# Mutating a minibinder against a GNAT family acetyltransferase

Target, a GNAT family acetyltransferase from Bacillota: MNELFIPTLHTFAMNNLFTGSCGAFRFRAEPKVVMATPKEVDFAQSTIVAEFWHGPFCYEKSEMEGKEIFPMTEEGRLAMKAWLESKV

Starting binder: QNLSIYYVNSNIEDLISKKEFKKLAEKVLKKEMKKGGSFKDFVKVLQKELEKVLGKPVVADTDKGGNSVMLELKDAKEEGPRYIEFNVIKQ

Computed backbone of the complex, before any changes:
Amino acid sequence: MNELFIPTLHTFAMNNLFTGSCGAFRFRAEPKVVMATPKEVDFAQSTIVAEFWHGPFCYEKSEMEGKEIFPMTEEGRLAMKAWLESKV
Amino acid sequence: QNLSIYYVNSNIEDLISKKEFKKLAEKVLKKEMKKGGSFKDFVKVLQKELEKVLGKPVVADTDKGGNSVMLELKDAKEEGPRYIEFNVIKQ
Repeated sequence: MNELFIPTLHTFAMNNLFTGSCGAFRFRAEPKVVMATPKEVDFAQSTIVAEFWHGPFCYEKSEMEGKEIFPMTEEGRLAMKAWLESKV
Repeated sequence: QNLSIYYVNSNIEDLISKKEFKKLAEKVLKKEMKKGGSFKDFVKVLQKELEKVLGKPVVADTDKGGNSVMLELKDAKEEGPRYIEFNVIKQ
């Protein structure tokens, strides 16, 4: 079982879409950021949408094998990481 | 905000290491952003620079919903697709 690299919560709060891999396994984590103020993220309303597939093509050329939505919190990020790692 | 290359996946390390690729990609990214180039401009320039380094034709494809790029060797034959995939992220 291989550990996946998952960016920090801050990276997702900055509205960074992220794709990663482990061998043929691929995943995409898309933040859905809701702002409480122009400068502050509403973490209670924000989420991360995770999807995965097996290679070798990019997201747009592939069929997704699973999809889940996680809260944009450290607990949600760790749950997403564990879920993705279970699918490798 | 600084943009950076996250090196995601490669099955062509025999031709170019992940370290060498990241160095090349960061150089191209910095240059294209300095002159106001688009993400598409960055990908097109990187594709051509990689072709020069490898001496092989490369096709680029991007994730339209995000900042992911796939660079494939055009002439891959018996071994299946040969490629590098990476992200551009904000720090």

All structures and effects described here are unverified predictions from a structural model, not measurements.

## Trial 1: V8P, E72T, K90P

In the starting binder, the first parent, V8 (strand 1) had no steady target contact, E72 (strand 3) grazed target F57 and K61, and K90 (strand 4) made a backbone hydrogen bond to target N16. The mutations seemed to hurt predicted binding. The variant could not be placed reliably and was dropped. Proline lacks a backbone NH, so either proline may have disrupted strand pairing.

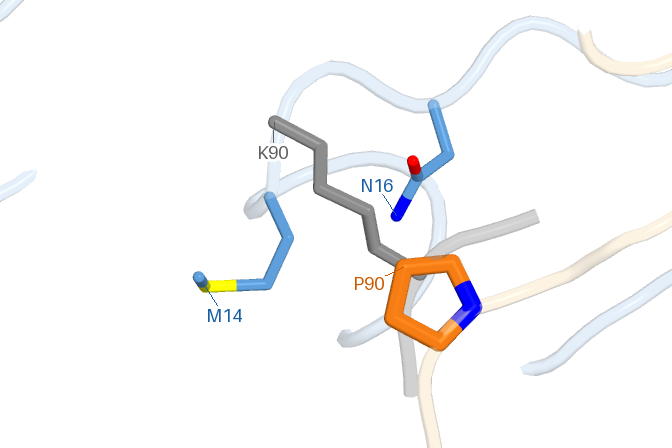
K90P near target M14 and N16, with the old side chain gray, the new one orange and target residues blue. Each close-up shows one of several predicted models, with close polar atoms joined by dashes; some don't hold up in repeat predictions, and the text doesn't count them.

## Trial 2: V8Q

This trial changed only V8, which had no lasting contact with the target. Taken on its own, V8Q appeared to disfavor binding in the model. The binding position became uncertain, and the parent stayed. Contacts did not explain this, though β-branched valine may support the strand better than glutamine.

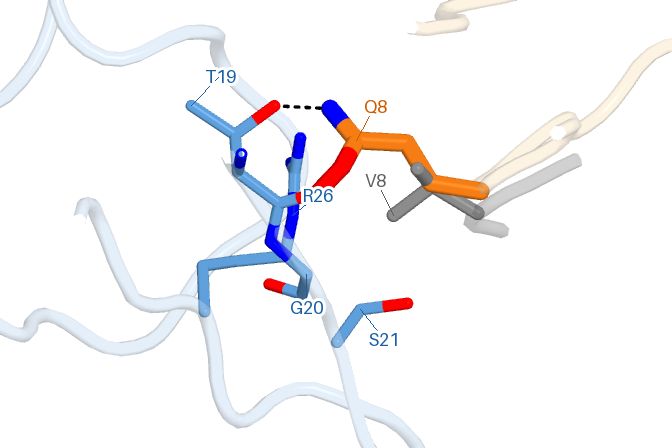
V8Q with target T19, G20, S21 and R26.

## Trial 3: S68N, E72Q, E85Q

Binder S68 (strand 3) hydrogen-bonded to target T19, E72 brushed target F57 and K61, and E85 (strand 4) formed a salt bridge with target R26. With these mutations, the binder was expected to bind less strongly. No dependable complex emerged, and none was kept. Neutral glutamine cannot form the R26 salt bridge, a plausible but unisolated cause.

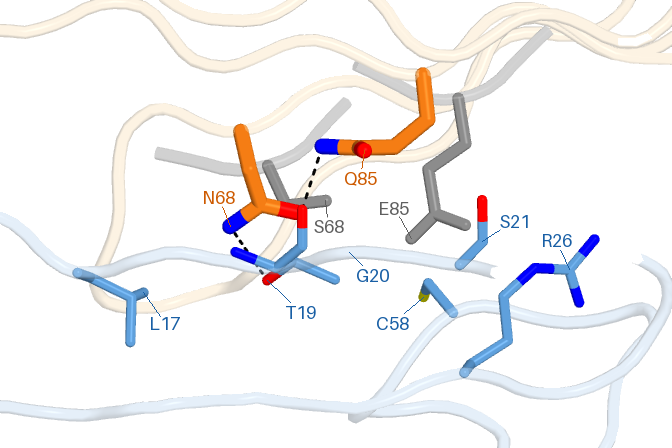
E85Q and S68N near target T19, S21 and R26.

## Trial 4: S68Y, G80Y, Y83M, I89L

Binder S68 hydrogen-bonded to target T19, while loop residue G80 had no steady partner. On strand 4, Y83 hydrogen-bonded to target R26 and lay against it and P56, and I89 rested on target N16. Predicted binding after these mutations was tentatively improved, and the variant became the parent.

Y68 lay against target T19, Y80 reached target P56, and L89 still met target N16. M83 only skimmed target R26, and binder N87 lost its hydrogen bond to the target T19 side chain. The added aromatic surface may have outweighed the lost hydrogen bonds, but no mutation could be credited alone.

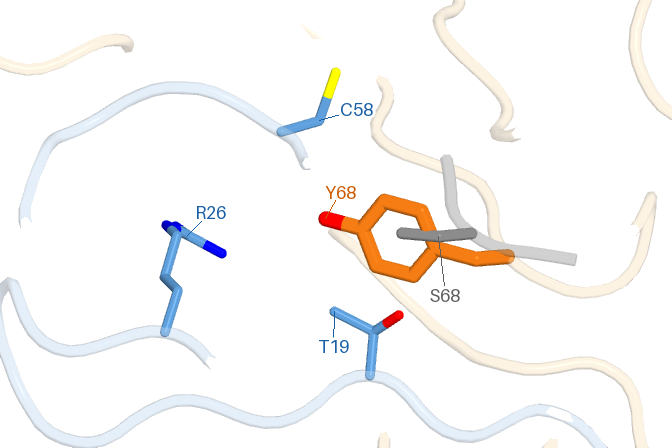
S68Y with target T19, R26 and C58.

## Trial 5: Y6W, D41E, D61E

Binder Y6 (strand 1) sat against target F5 and F18, D41 (helix 2) had no steady contact, and D61 (strand 2) formed a salt bridge with target K61. Benchmarked against the parent, this variant ranked lower for predicted binding and was dropped.

W6 touched only target F5, and binder Y7 lost its contact with target G20 and its hydrogen bond to the S21 backbone. E61 kept the salt bridge and leaned on target K61, while E41 still had no partner. A looser fit along strand 1 may have been the cost.

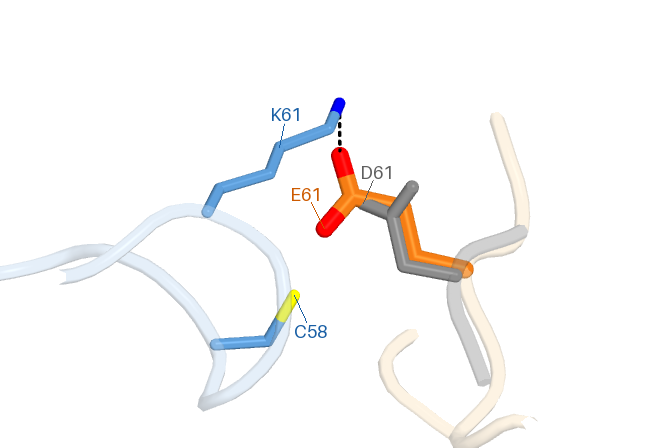
D61E with target C58 and K61.

## Trial 6: Y6Q, G66K, Y80E, L89F

Binder Y6 contacted target F5 and F18, Y80 met target P56, and L89 met target N16. Loop residue G66 had no steady contact. In the computational screen, this set was predicted to weaken binding. It gave no reliable arrangement and was discarded. Putting polar side chains in place of aromatic rings at nonpolar target patches could have contributed.

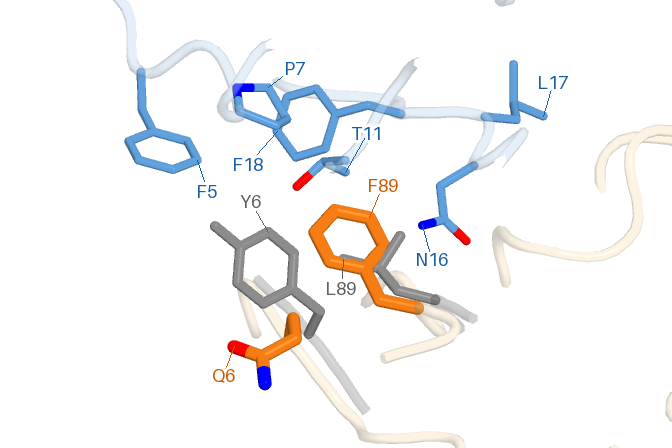
L89F and Y6Q near target F5, N16 and F18.

## Trial 7: Y7F, T62M, E72Q

Binder Y7 (strand 1) lay against target F5, F18 and G20 and hydrogen-bonded to the S21 backbone. Loop residue T62 grazed target E60, and in this parent E72 formed a salt bridge with target K61. These mutations seemed to hurt predicted binding badly. The binder's placement was unresolved, and the parent stood. Losing the tyrosine hydroxyl and the glutamate charge may have removed polar anchors, although the bulkier M62 could also have mattered.

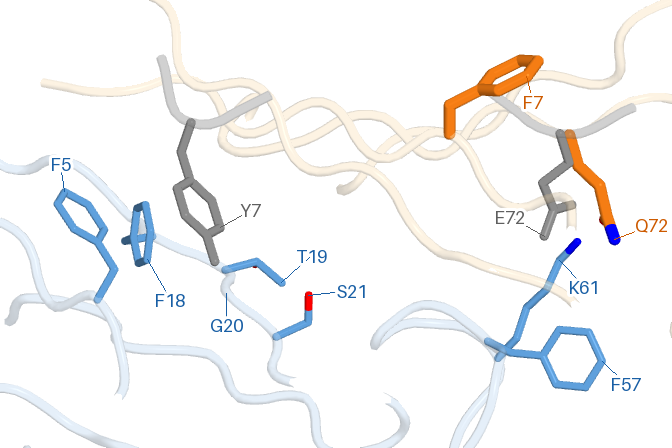
Y7F and E72Q overlaid on the parent's pose, near target F18, S21, F57 and K61.

## Trial 8: E79W, Y80M, E85W, N87F

Binder loop residue E79 had no steady contact, Y80 touched target P56, and E85 paired with target R26. N87 (strand 4) rested on target F18 and hydrogen-bonded to the T19 backbone. Taken together, the mutations appeared to strongly disfavor binding in the model. No trustworthy complex formed, and they were dropped. The rings at 85 and 87 probably could not replace the salt bridge and hydrogen bond.

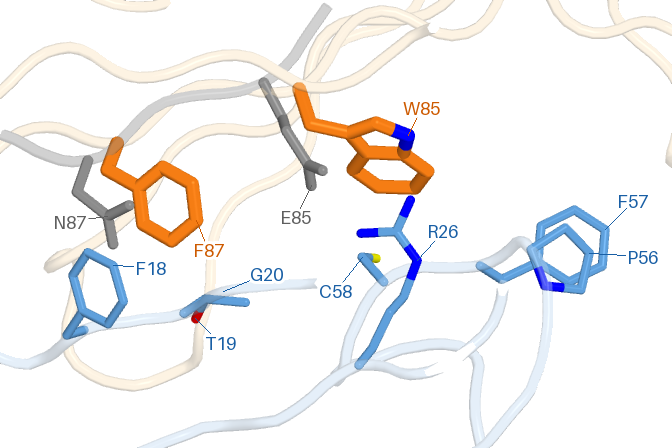
N87F and E85W overlaid on the parent's pose, near target F18, T19 and R26.

## Trial 9: Y68L, L89A, K90F

Binder Y68 covered target T19, while L89 touched target N16 and K90 made a backbone hydrogen bond to it. So mutated, the binder was expected to bind far less strongly. Its position was uncertain, and the parent was retained. Smaller side chains at 68 and 89 may have given up useful contact surface, though K90F was not tested separately.

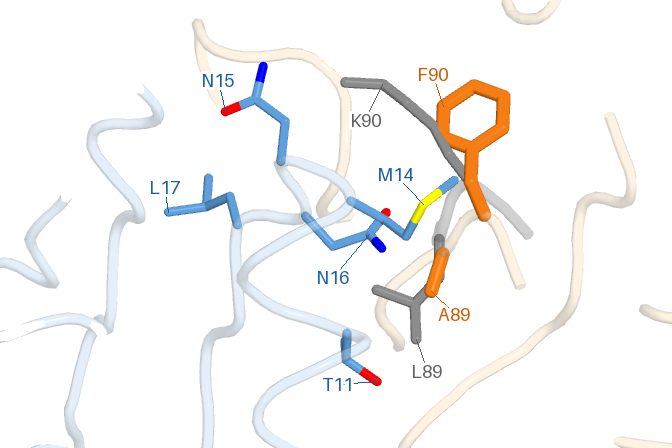
K90F and L89A near target T11, M14 and N16.

## Trial 10: Y6E, Y80K, N87E, L89F

Binder Y6 touched target F5 and F18, Y80 touched target P56, and L89 touched target N16. N87 met target F18 and the T19 backbone. Predicted binding after these mutations was sharply reduced, tentatively. The variant had no dependable placement and was set aside. Charges beside nonpolar residues are costly to bury, and glutamate cannot donate a hydrogen bond as asparagine can, so several changes may have contributed.

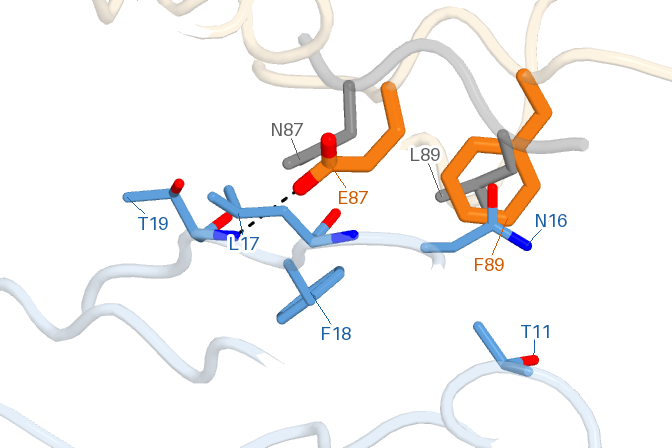
N87E and L89F near target N16, F18 and T19.

## Trial 11: Y6E, K64E, Y80K

Binder Y6 lay against target F5 and F18, and Y80 against target P56. Loop residue K64 leaned on target E60 and made a backbone hydrogen bond to it. Compared with the parent, the variant ranked lower for predicted binding and was not kept.

E6 retained only target F5, K80 had no steady contact, and binder Y7 no longer lay against target F5, F18 and G20. E64 kept the backbone bond but put a negative charge beside target E60. Repulsion and lost nonpolar contact probably outweighed a new hydrogen bond from binder D63 to target T19.

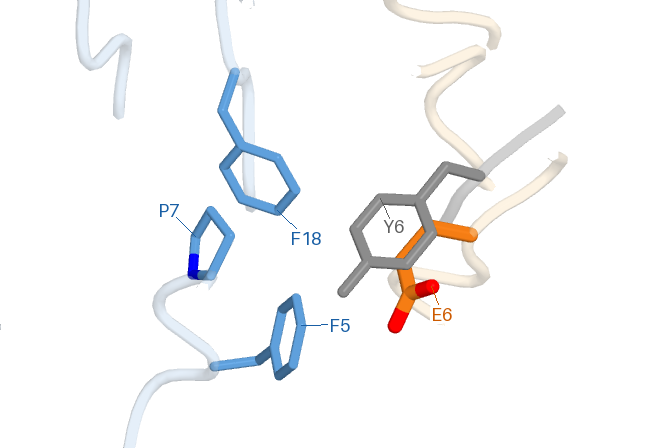
Y6E with target F5, P7 and F18.

## Trial 12: E79L, Y80L, E85L

Binder E79 had no lasting partner, Y80 met target P56, and E85 formed its salt bridge with target R26. In the screen, these leucines were predicted to weaken binding greatly. The complex was poorly defined, and the parent remained. As in trials 3 and 8, losing the charge opposite target R26 was a likely contributor.

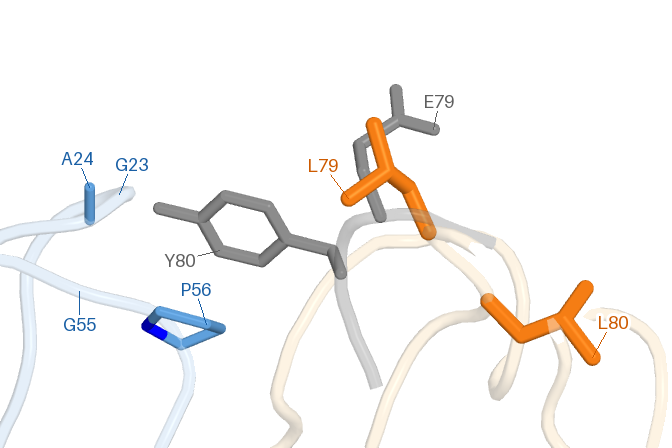
Y80L and E79L overlaid on the parent's pose, near target G23, A24, G55 and P56.

## Trial 13: Y6W, E72F, D75E

Binder Y6 contacted target F5 and F18, E72 paired with target K61, and loop residue D75 had no steady contact. The mutations seemed to help predicted binding greatly, and this variant became the parent.

W6 lay against target P7 and F18, while F72 and E75 had no steady contacts. Binder V8 now touched target G20, and binder D63 met target C58 and hydrogen-bonded to the Y59 backbone. Binder Y7 stopped resting on target F5, F18 and G20. The interface may have settled into a better fit, with the E72 salt bridge dispensable. Y6W also featured in trial 5, so its effect either depended on context or was masked by the accompanying mutations.

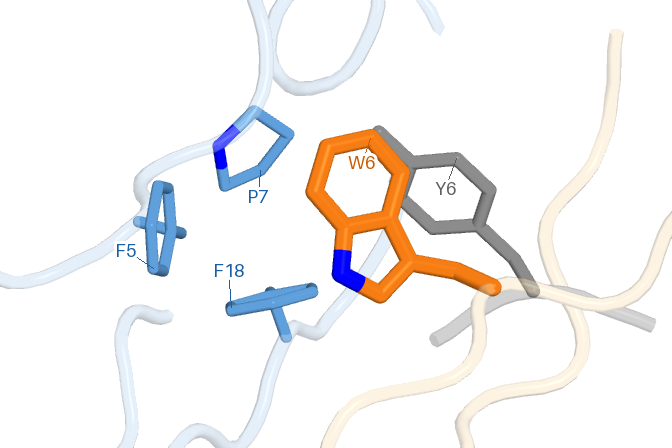
Y6W with target F5, P7 and F18.

## Trial 14: G66S

Binder loop residue G66 had no steady target contact. Taken on its own, G66S appeared to favor binding in the model, and it was carried into the parent.

S66 touched target L17, while binder N67 lost its contact and hydrogen bond there. Binder P81 settled against target P56 and F57, and binder D61 lost its close contact with target K61 but kept the salt bridge. A small side chain may have steadied the loop while adding contact with target L17.

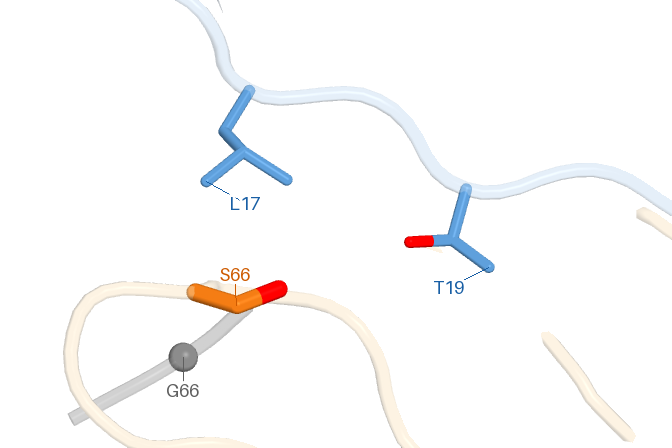
G66S with target L17 and T19.

## Trial 15: P81M

Binder loop residue P81 nestled against target P56 and F57. With methionine there, the binder was expected to bind far less strongly. It could not be positioned reliably, and proline stayed. The compact, rigid ring probably both shaped the loop and fitted the target's rings in a way flexible methionine could not.

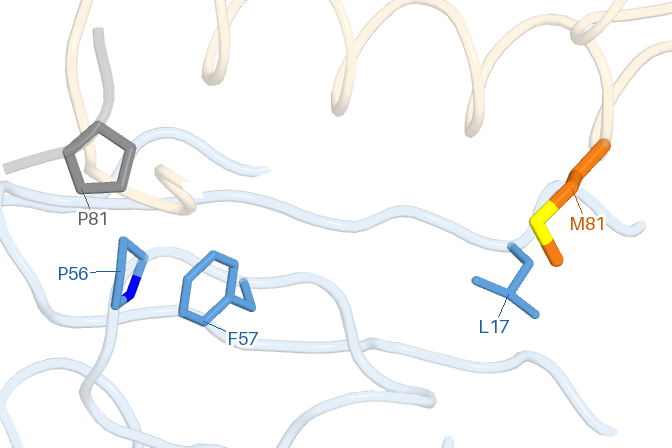
P81M overlaid on the parent's pose, with target L17, P56 and F57.

## Trial 16: W6Q, L24I, D61L, L89I

Binder W6 lay against target I6, P7 and F18, and L24 (helix 1) had no steady contact. D61 paired with target K61, and L89 touched target N16 and F18. Predicted binding after these mutations was tentatively reduced, and the parent was kept.

Q6 touched only target F5, I24 still had no partner, and L61 met target C58 without a salt bridge. I89 contacted target T11 and N16 but not F18. Binder V8 gained target F18, while binder P81 lost target F57. Losing the large aromatic ring and the charge pair may explain the decline.

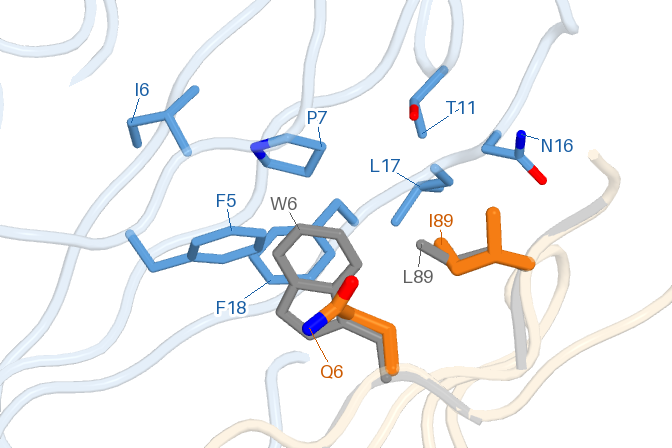
L89I and W6Q near target F5, I6, P7, T11, N16 and F18.

## The best design

The trial 14 variant was best, with a confidently modelled interface and far better predicted binding than the start. It carried Y6W, G66S, S68Y, E72F, D75E, G80Y, Y83M and I89L.

Final binder: QNLSIWYVNSNIEDLISKKEFKKLAEKVLKKEMKKGGSFKDFVKVLQKELEKVLGKPVVADTDKGSNYVMLFLKEAKEEYPRMIEFNVLKQ

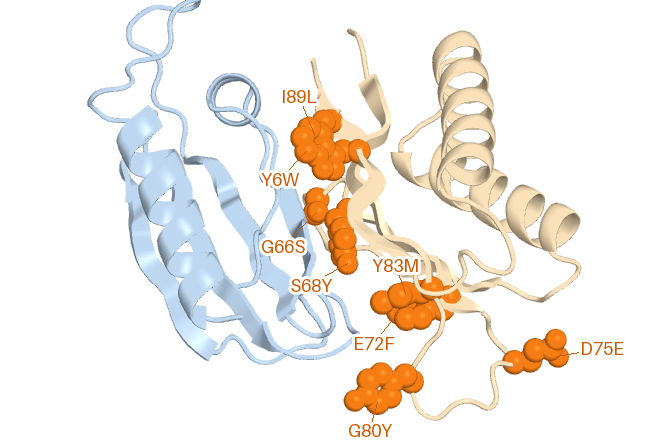
The final complex, with the target pale blue, the binder pale orange and side chains that differ from the start as orange spheres.

## What this target wants from a binder

The predictions favored nonpolar cover for two target patches. Binder W6 covered target I6, P7 and F18, with L89 against N16 and F18. Binder M70, F72 and P81 met target F57 in the final model, with P81 also against P56. Between the patches, binder V8 met target G20 and S21, Y68 met T19, and the small S66 met L17.

They also favored acidic side chains at binder 85 and 61, opposite target R26 and K61. Hydrogen bonds involving backbone linked binder N87 to target T19, K90 to M14 and N16, and D63 and K64 to the Y59–E60 loop.

Single mutations supported V8 over glutamine, S66 over glycine and P81 over methionine. Evidence from combined mutations was less certain, but argued against strand prolines, glutamine or glutamate at binder 6, extra negative charge beside target E60, and replacing binder E85 or N87.